Nanobody variants against tRNA (guanine-N(7)-)-methyltransferase

The target was tRNA (guanine-N(7)-)-methyltransferase from Actinomycetaceae: MTEARHFARTTSFVRRGDRMTRSQEAAWERYRDDFVLEIERSGGMTSVAPDQLIDLDTAFEGVTGDLIVEIGTGTSDQIVHAASERRNDRFLGFEVWRPGIAQGLIKANQAGVSNIRFIQADAEQGLIQLIAEGAAAEVWTFFPDPWQKARHHKRRLVKESFATDVAHVLRDGGVWRLATDWRGYASHMIHVLSEHPDFDVFNEGRYEGRTMTKFESRAEDEGRFAYDLIAYRHPR

The starting nanobody, numbered sequentially along its chain, was: QLQLVESGGGLVQAGGSLRLSCTASGSSYAMGWFRQGPGKEREFVAVIVWKSGYTYYVDSVKGRFTISRDNAKNTLYLQMNSLKSEDTAVYYCAAPESPEYPFDYWGKGTRVTVSS

Every structure and every effect on binding described here was computed, and none was measured.

The first variant, F103N, replaced a phenylalanine in the binder's CDR3 loop with a smaller, polar asparagine. The starting design could not be placed reliably on the target, so Phe103 had no assignable partners. The variant ranked lower than the start, which remained the running best. Its placement was also uncertain, leaving no contacts to explain the decline.

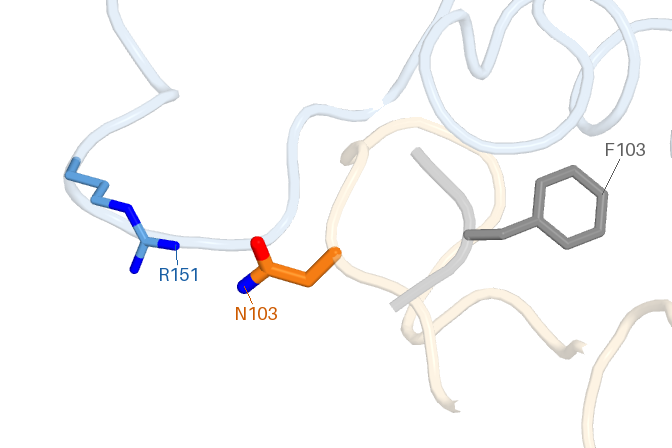
F103N near target Arg151, with the earlier binder laid onto the new pose; in close-ups the old side chain is gray, the new one orange and target residues blue. Throughout, dashed lines are the polar contacts of just the one model drawn; the text follows the consensus of the predictions, so the two can differ.

V49N put an amide in place of a small, branched hydrophobic side chain in the binder's CDR2. What Val49 touched in the starting design was unknown. Predicted binding was essentially unchanged, and the replacement was not kept. With the complex still unresolved, the result said little about which chemistry this position preferred.

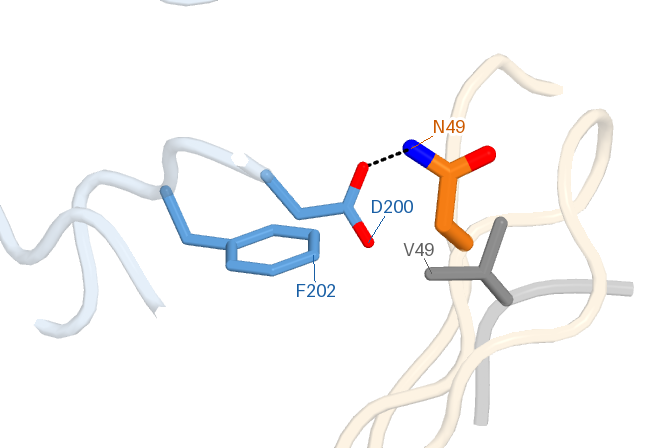
V49N with target Asp200 and Phe202.

Further along CDR2, Y54N exchanged the binder's Tyr54, whose partners were likewise undefined, for asparagine. The predicted effect was negative, and the starting design stayed in place. The replacement removed an aromatic ring while keeping the ability to form hydrogen bonds, but no dependable model showed why that was unfavorable.

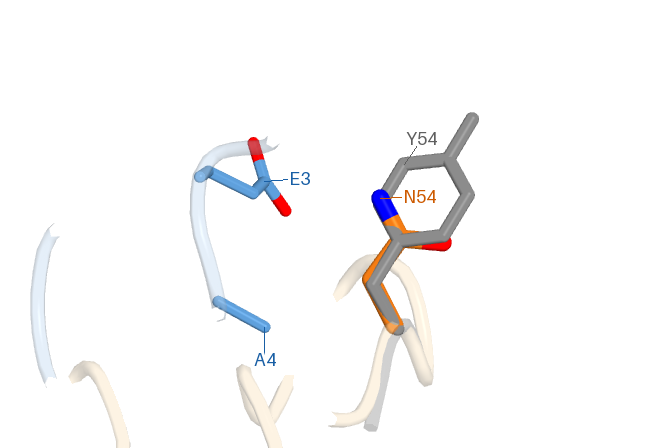
Y54N near target Glu3 and Ala4, with the earlier binder superimposed on the new pose.

E100D/P102G changed two CDR3 residues, neither with established contacts, shortening an acidic side chain and exchanging a rigid proline for glycine. The pair scored below the running best and was dropped. No reliable binding mode emerged. Extra loop flexibility could have been a cost, although the effects of the two replacements could not be separated.

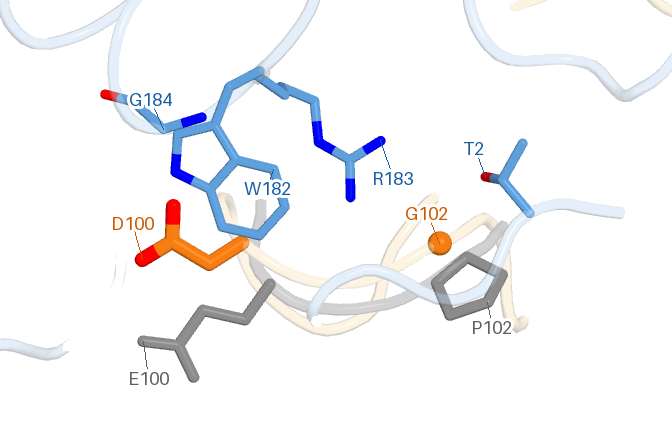
E100D/P102G with target Thr2, Trp182, Arg183 and Gly184, the earlier binder laid onto the new pose.

A30Y/V47Y introduced tyrosines at the end of the binder's CDR1 and the start of its CDR2. Neither Ala30 nor Val47 had a known partner at this stage. Predicted binding was weaker than for the running best, so both original residues stayed. The added bulk brought no trustworthy placement, and the loss could not be assigned to either tyrosine.

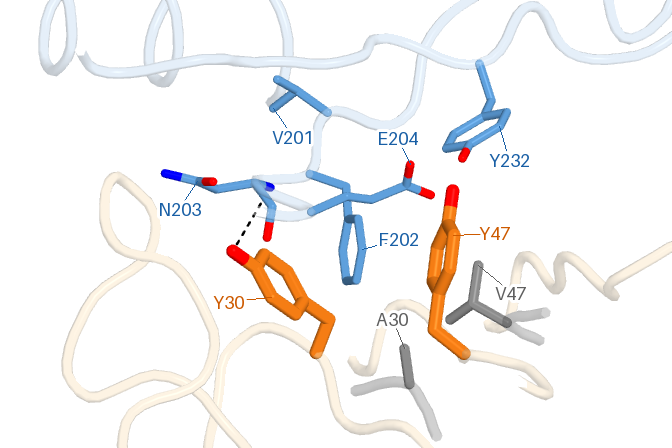
A30Y/V47Y with target Val201, Phe202, Asn203, Glu204 and Tyr232.

Y56W enlarged an aromatic side chain on the binder strand leading out of CDR2, where the contacts of Tyr56 were undetermined. This variant ranked about level with the running best and was not carried forward. Its position on the target remained doubtful, so the tie had no structural explanation.

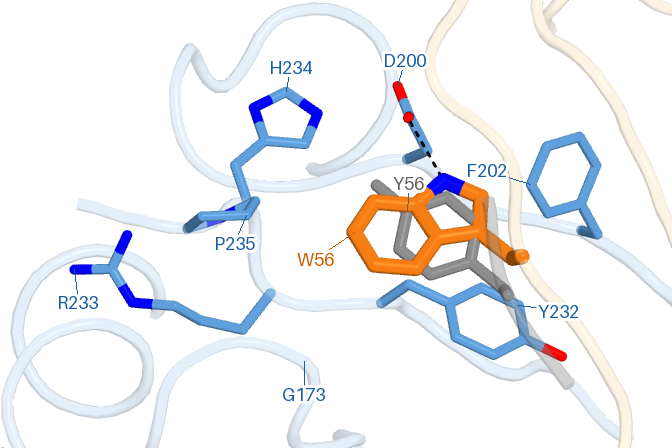
Y56W among target residues including Gly173, Asp200, Phe202, Tyr232 and His234.

A30W swapped the methyl group of the binder's Ala30, which had no identifiable partner, for a bulky indole. The replacement was expected to reduce affinity and was discarded. The complex again stayed unresolved. Both variants with a large ring at this position had ranked lower, which may have reflected limited room there.

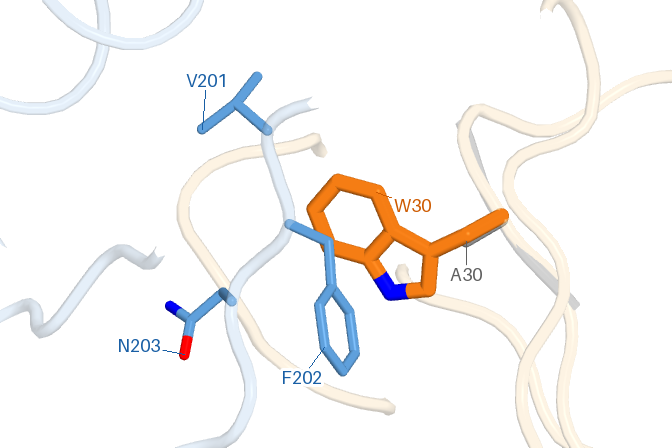
A30W with target Val201, Phe202 and Asn203, the earlier binder overlaid on the new pose.

Y54R replaced the binder's Tyr54, still without assignable contacts, with a long, positively charged arginine. The variant scored far above the starting design and became the running best. For the first time, the nanobody had a well-defined place on the target. Its Arg54 formed a salt bridge with target Asp200 and both hydrogen-bonded to and lay against target His234. The charge pairing probably helped fix the binder's orientation, since neither tyrosine nor asparagine could offer a positive charge to the aspartate.

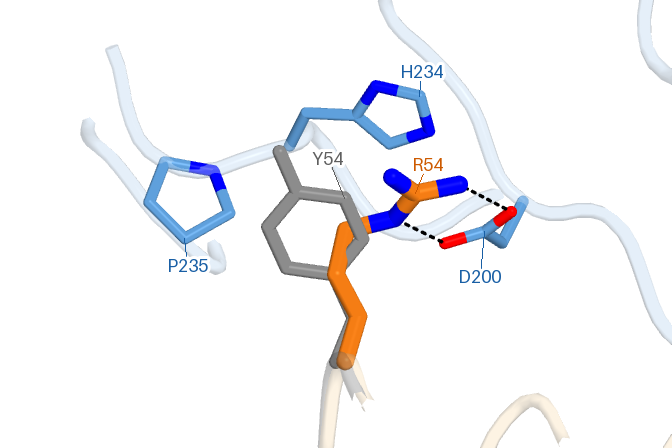
Y54R with target Asp200, His234 and Pro235.

With Arg54 retained, V49R added another arginine in place of the binder's Val49, which rested against Asp200 on a target strand. The variant ranked lower than the running best, and valine stayed. Arg49 kept the contact with Asp200 and made its own salt bridge to it. That aspartate was already paired with Arg54, so a second positive charge may have added too little to offset crowding or repulsion between the arginines.

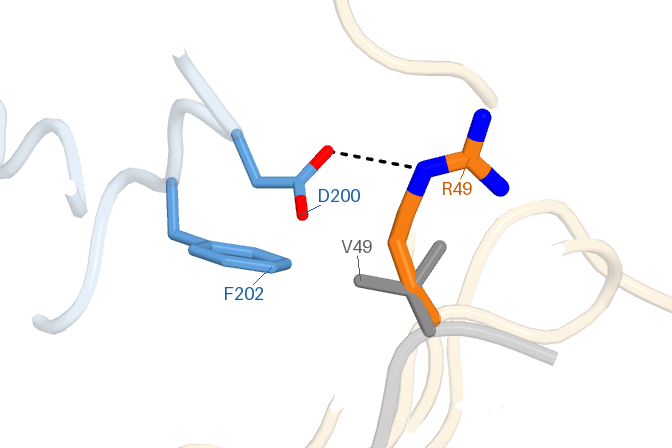
V49R with target Asp200 and Phe202.

Y56W was then tried in the Arg54 background, where the binder's Tyr56 hydrogen-bonded to target Asp200 and sat against both Asp200 and Tyr232. The predicted effect was neutral, and tyrosine was kept. Trp56 preserved those interactions and also reached target Gly173 and His234, while binder Phe44 lost touch with target Tyr232. Either ring could donate a hydrogen bond to the aspartate, which apparently mattered more than the extra surface.

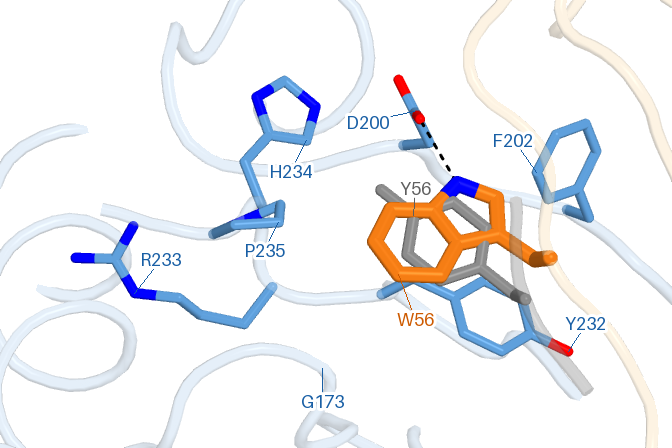
Y56W surrounded by target residues including Gly173, Asp200, Phe202, Tyr232 and His234.

R54S put a small, neutral serine in place of the binder arginine that engaged target Asp200 and His234. Predicted binding was much weaker, and the running best was unchanged. The nanobody could no longer be positioned reliably. Serine presumably lacked both the reach and the charge to hold those two residues.

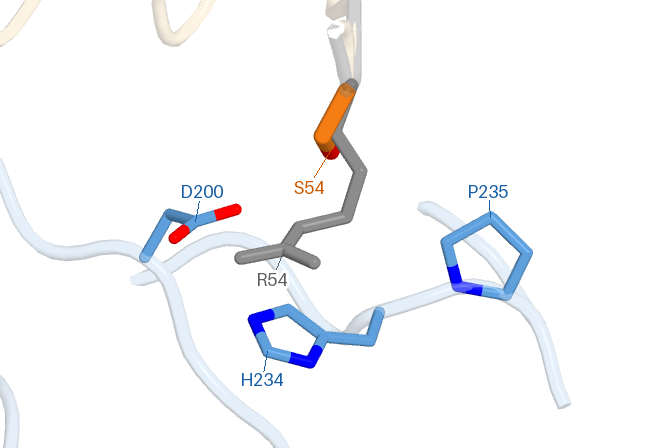
R54S with target Asp200, His234 and Pro235, the variant laid onto the earlier design's pose.

R54T exchanged the same arginine, the partner of target Asp200 and His234, for a branched threonine. This variant scored far below the running best and was dropped. Its binding mode was undefined too. Tyrosine, asparagine, serine and threonine had all left the complex unsettled, suggesting that a neutral hydrogen-bonding group was not enough at binder position 54.

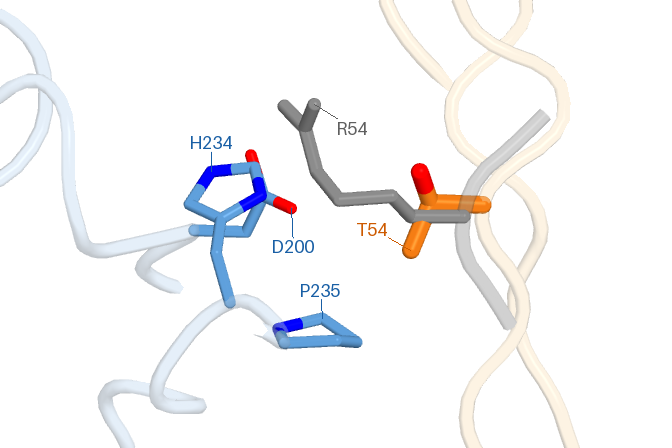
R54T with target Asp200, His234 and Pro235.

Y56V/P102S altered two parts of the binder at once. Tyr56 had contacted target Asp200 and Tyr232, and Pro102 had leaned on Asn203 in a target loop. The pair was expected to reduce affinity greatly, and neither replacement was kept. No dependable placement survived. Losing the tyrosine's ring and hydrogen bond was a plausible cause, but so was loosening CDR3 by removing its Pro102.

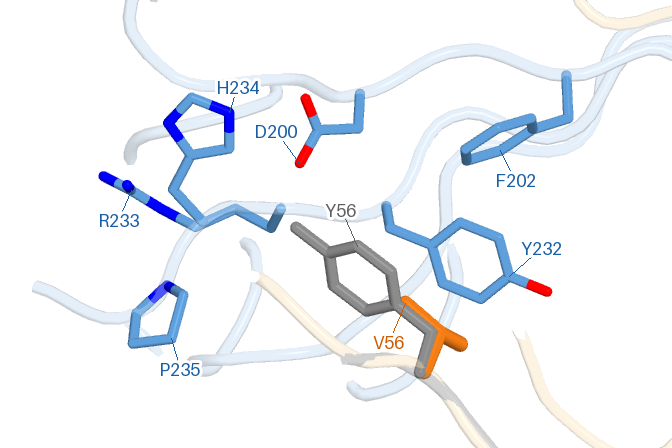
Y56V with target residues including Asp200, Phe202 and Tyr232, the variant superimposed on the earlier design's pose.

V49A trimmed the binder valine lying against target Asp200 to a methyl group. The predicted effect was negative, so Val49 remained. Ala49 only grazed target Asp200 and Phe202. Elsewhere, binder Pro99 met target Ile190, and binder Tyr101 touched and hydrogen-bonded to target Arg183, but binder Phe44 and Phe103 parted from target Tyr232 and Phe202, respectively. Alongside V49R, this suggested that a medium-sized side chain fitted best, consistent with the earlier tie for asparagine in the unresolved complex.

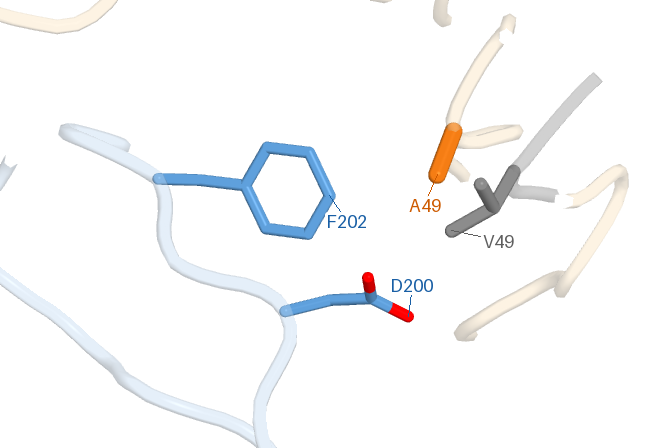
V49A with target Asp200 and Phe202.

Y56L substituted an aliphatic leucine for the binder tyrosine that hydrogen-bonded to target Asp200 and contacted Tyr232. The variant ranked lower and was set aside. Leu56 lay against target Phe202 and Tyr232, and the nanobody shifted. Its Val49 reached Phe202 and its Arg54 hydrogen-bonded to the backbone of target Pro197 and Phe199, while its Phe44 left target Glu204 and Tyr232. Hydrophobic contact alone seemed unable to replace the hydrogen bond that tyrosine and tryptophan both gave Asp200.

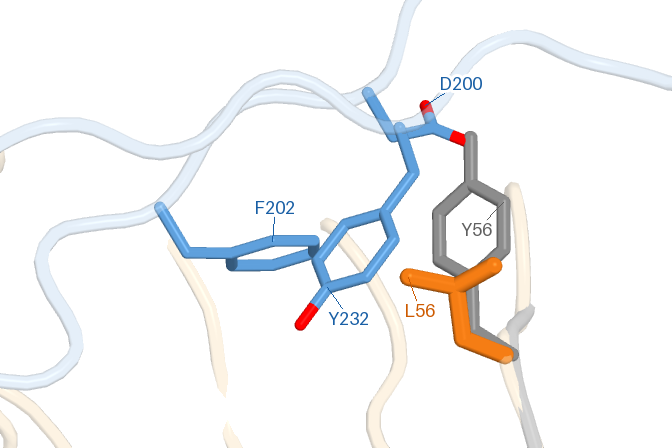
Y56L with target Asp200, Phe202 and Tyr232, the earlier binder laid onto the new pose.

P99N replaced a CDR3 proline that touched Ser194 on a target helix. Predicted binding was stronger, and the variant, carrying Y54R/P99N, became the running best. Asn99 still rested on Ser194, with no new hydrogen bond to the target. Binder Phe34 gained contact with target Glu204, and binder Phe44 lost its contact with target Tyr232. Freeing the backbone from proline may have let the loop settle better, though the local contacts did not explain the gain.

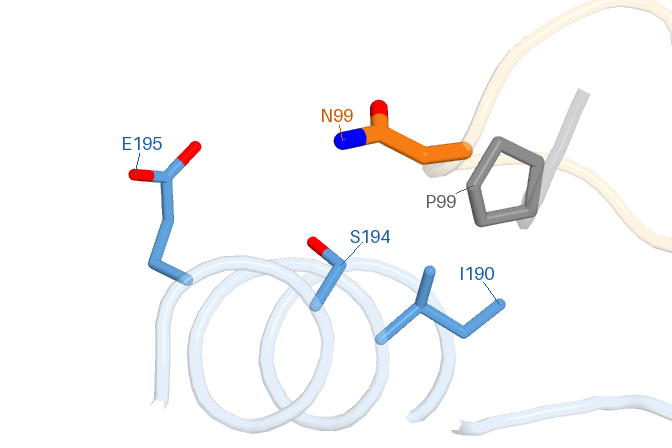
P99N with target Ile190, Ser194 and Glu195.

P96I/Y101S made two replacements in CDR3. The binder's Pro96 had no consistent partner, and its Tyr101 only brushed target Ile190. The pair was expected to enhance affinity greatly, and both were carried forward. Ile96 packed against target Phe202, whereas Ser101 made no lasting contact. Binder Glu100 now lay against target His191, though also near the like charge of target Glu195. Binder Tyr29 and Ala30 came away from Phe202, and binder Pro102 from target Asn203. A branched hydrophobic side chain on the Phe202 ring was a plausible benefit, but removing the bulky tyrosine could also have helped the loop rearrange, and neither replacement was tested alone.

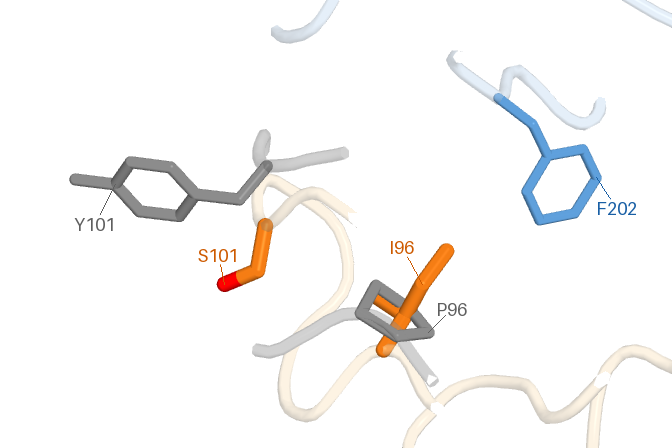
P96I/Y101S with target Phe202.

The best design overall carried Y54R/P96I/P99N/Y101S, ranked far higher than the start and had a confidently predicted interface. Its sequence was: QLQLVESGGGLVQAGGSLRLSCTASGSSYAMGWFRQGPGKEREFVAVIVWKSGRTYYVDSVKGRFTISRDNAKNTLYLQMNSLKSEDTAVYYCAAIESNESPFDYWGKGTRVTVSS

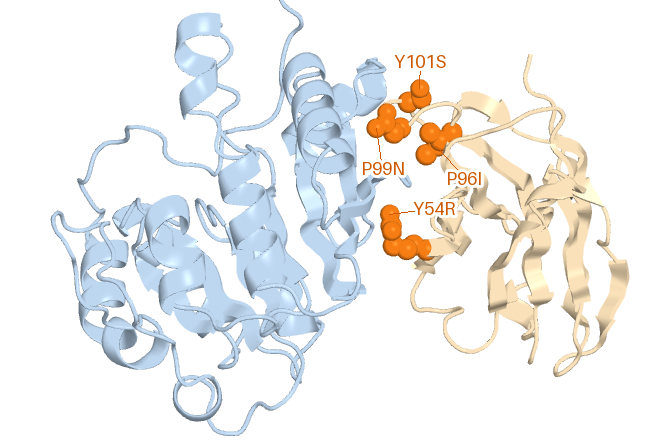
The whole final complex, with the target pale blue, the binder pale orange and the side chains that differ from the start as orange spheres.

The predictions favored a binder that covered the target's strand residues Asp200, Phe202 and Tyr232 and the loops and helix beside them. The clearest preference was for arginine at binder position 54, long enough and suitably charged to pair with target Asp200 while engaging His234. Position 56 did best with an aromatic hydrogen-bond donor for the same aspartate, tyrosine and tryptophan serving about equally, and position 49 suited a medium-sized side chain such as valine.

Around target Phe202, the favored design gathered the hydrophobic and aromatic binder residues Val47, Tyr56, Ile96 and Phe103, while its Phe34 and Phe44 lay against target Glu204. Along the target helix, binder Asn99 was preferred to proline beside Ser194, and binder Glu100 hydrogen-bonded to His191. Isoleucine at 96 and serine at 101 were supported only as a pair.

The predictions argued against the neutral residues tried at binder position 54, an aliphatic side chain at 56, and either alanine or a second arginine at 49. Large rings at 30, asparagine at 103 and loss of Pro102 also appeared in lower-ranking variants, but that evidence was weaker because it came from unresolved complexes or combined replacements. An added salt bridge or a wider spread of contacts did not by itself strengthen predicted binding.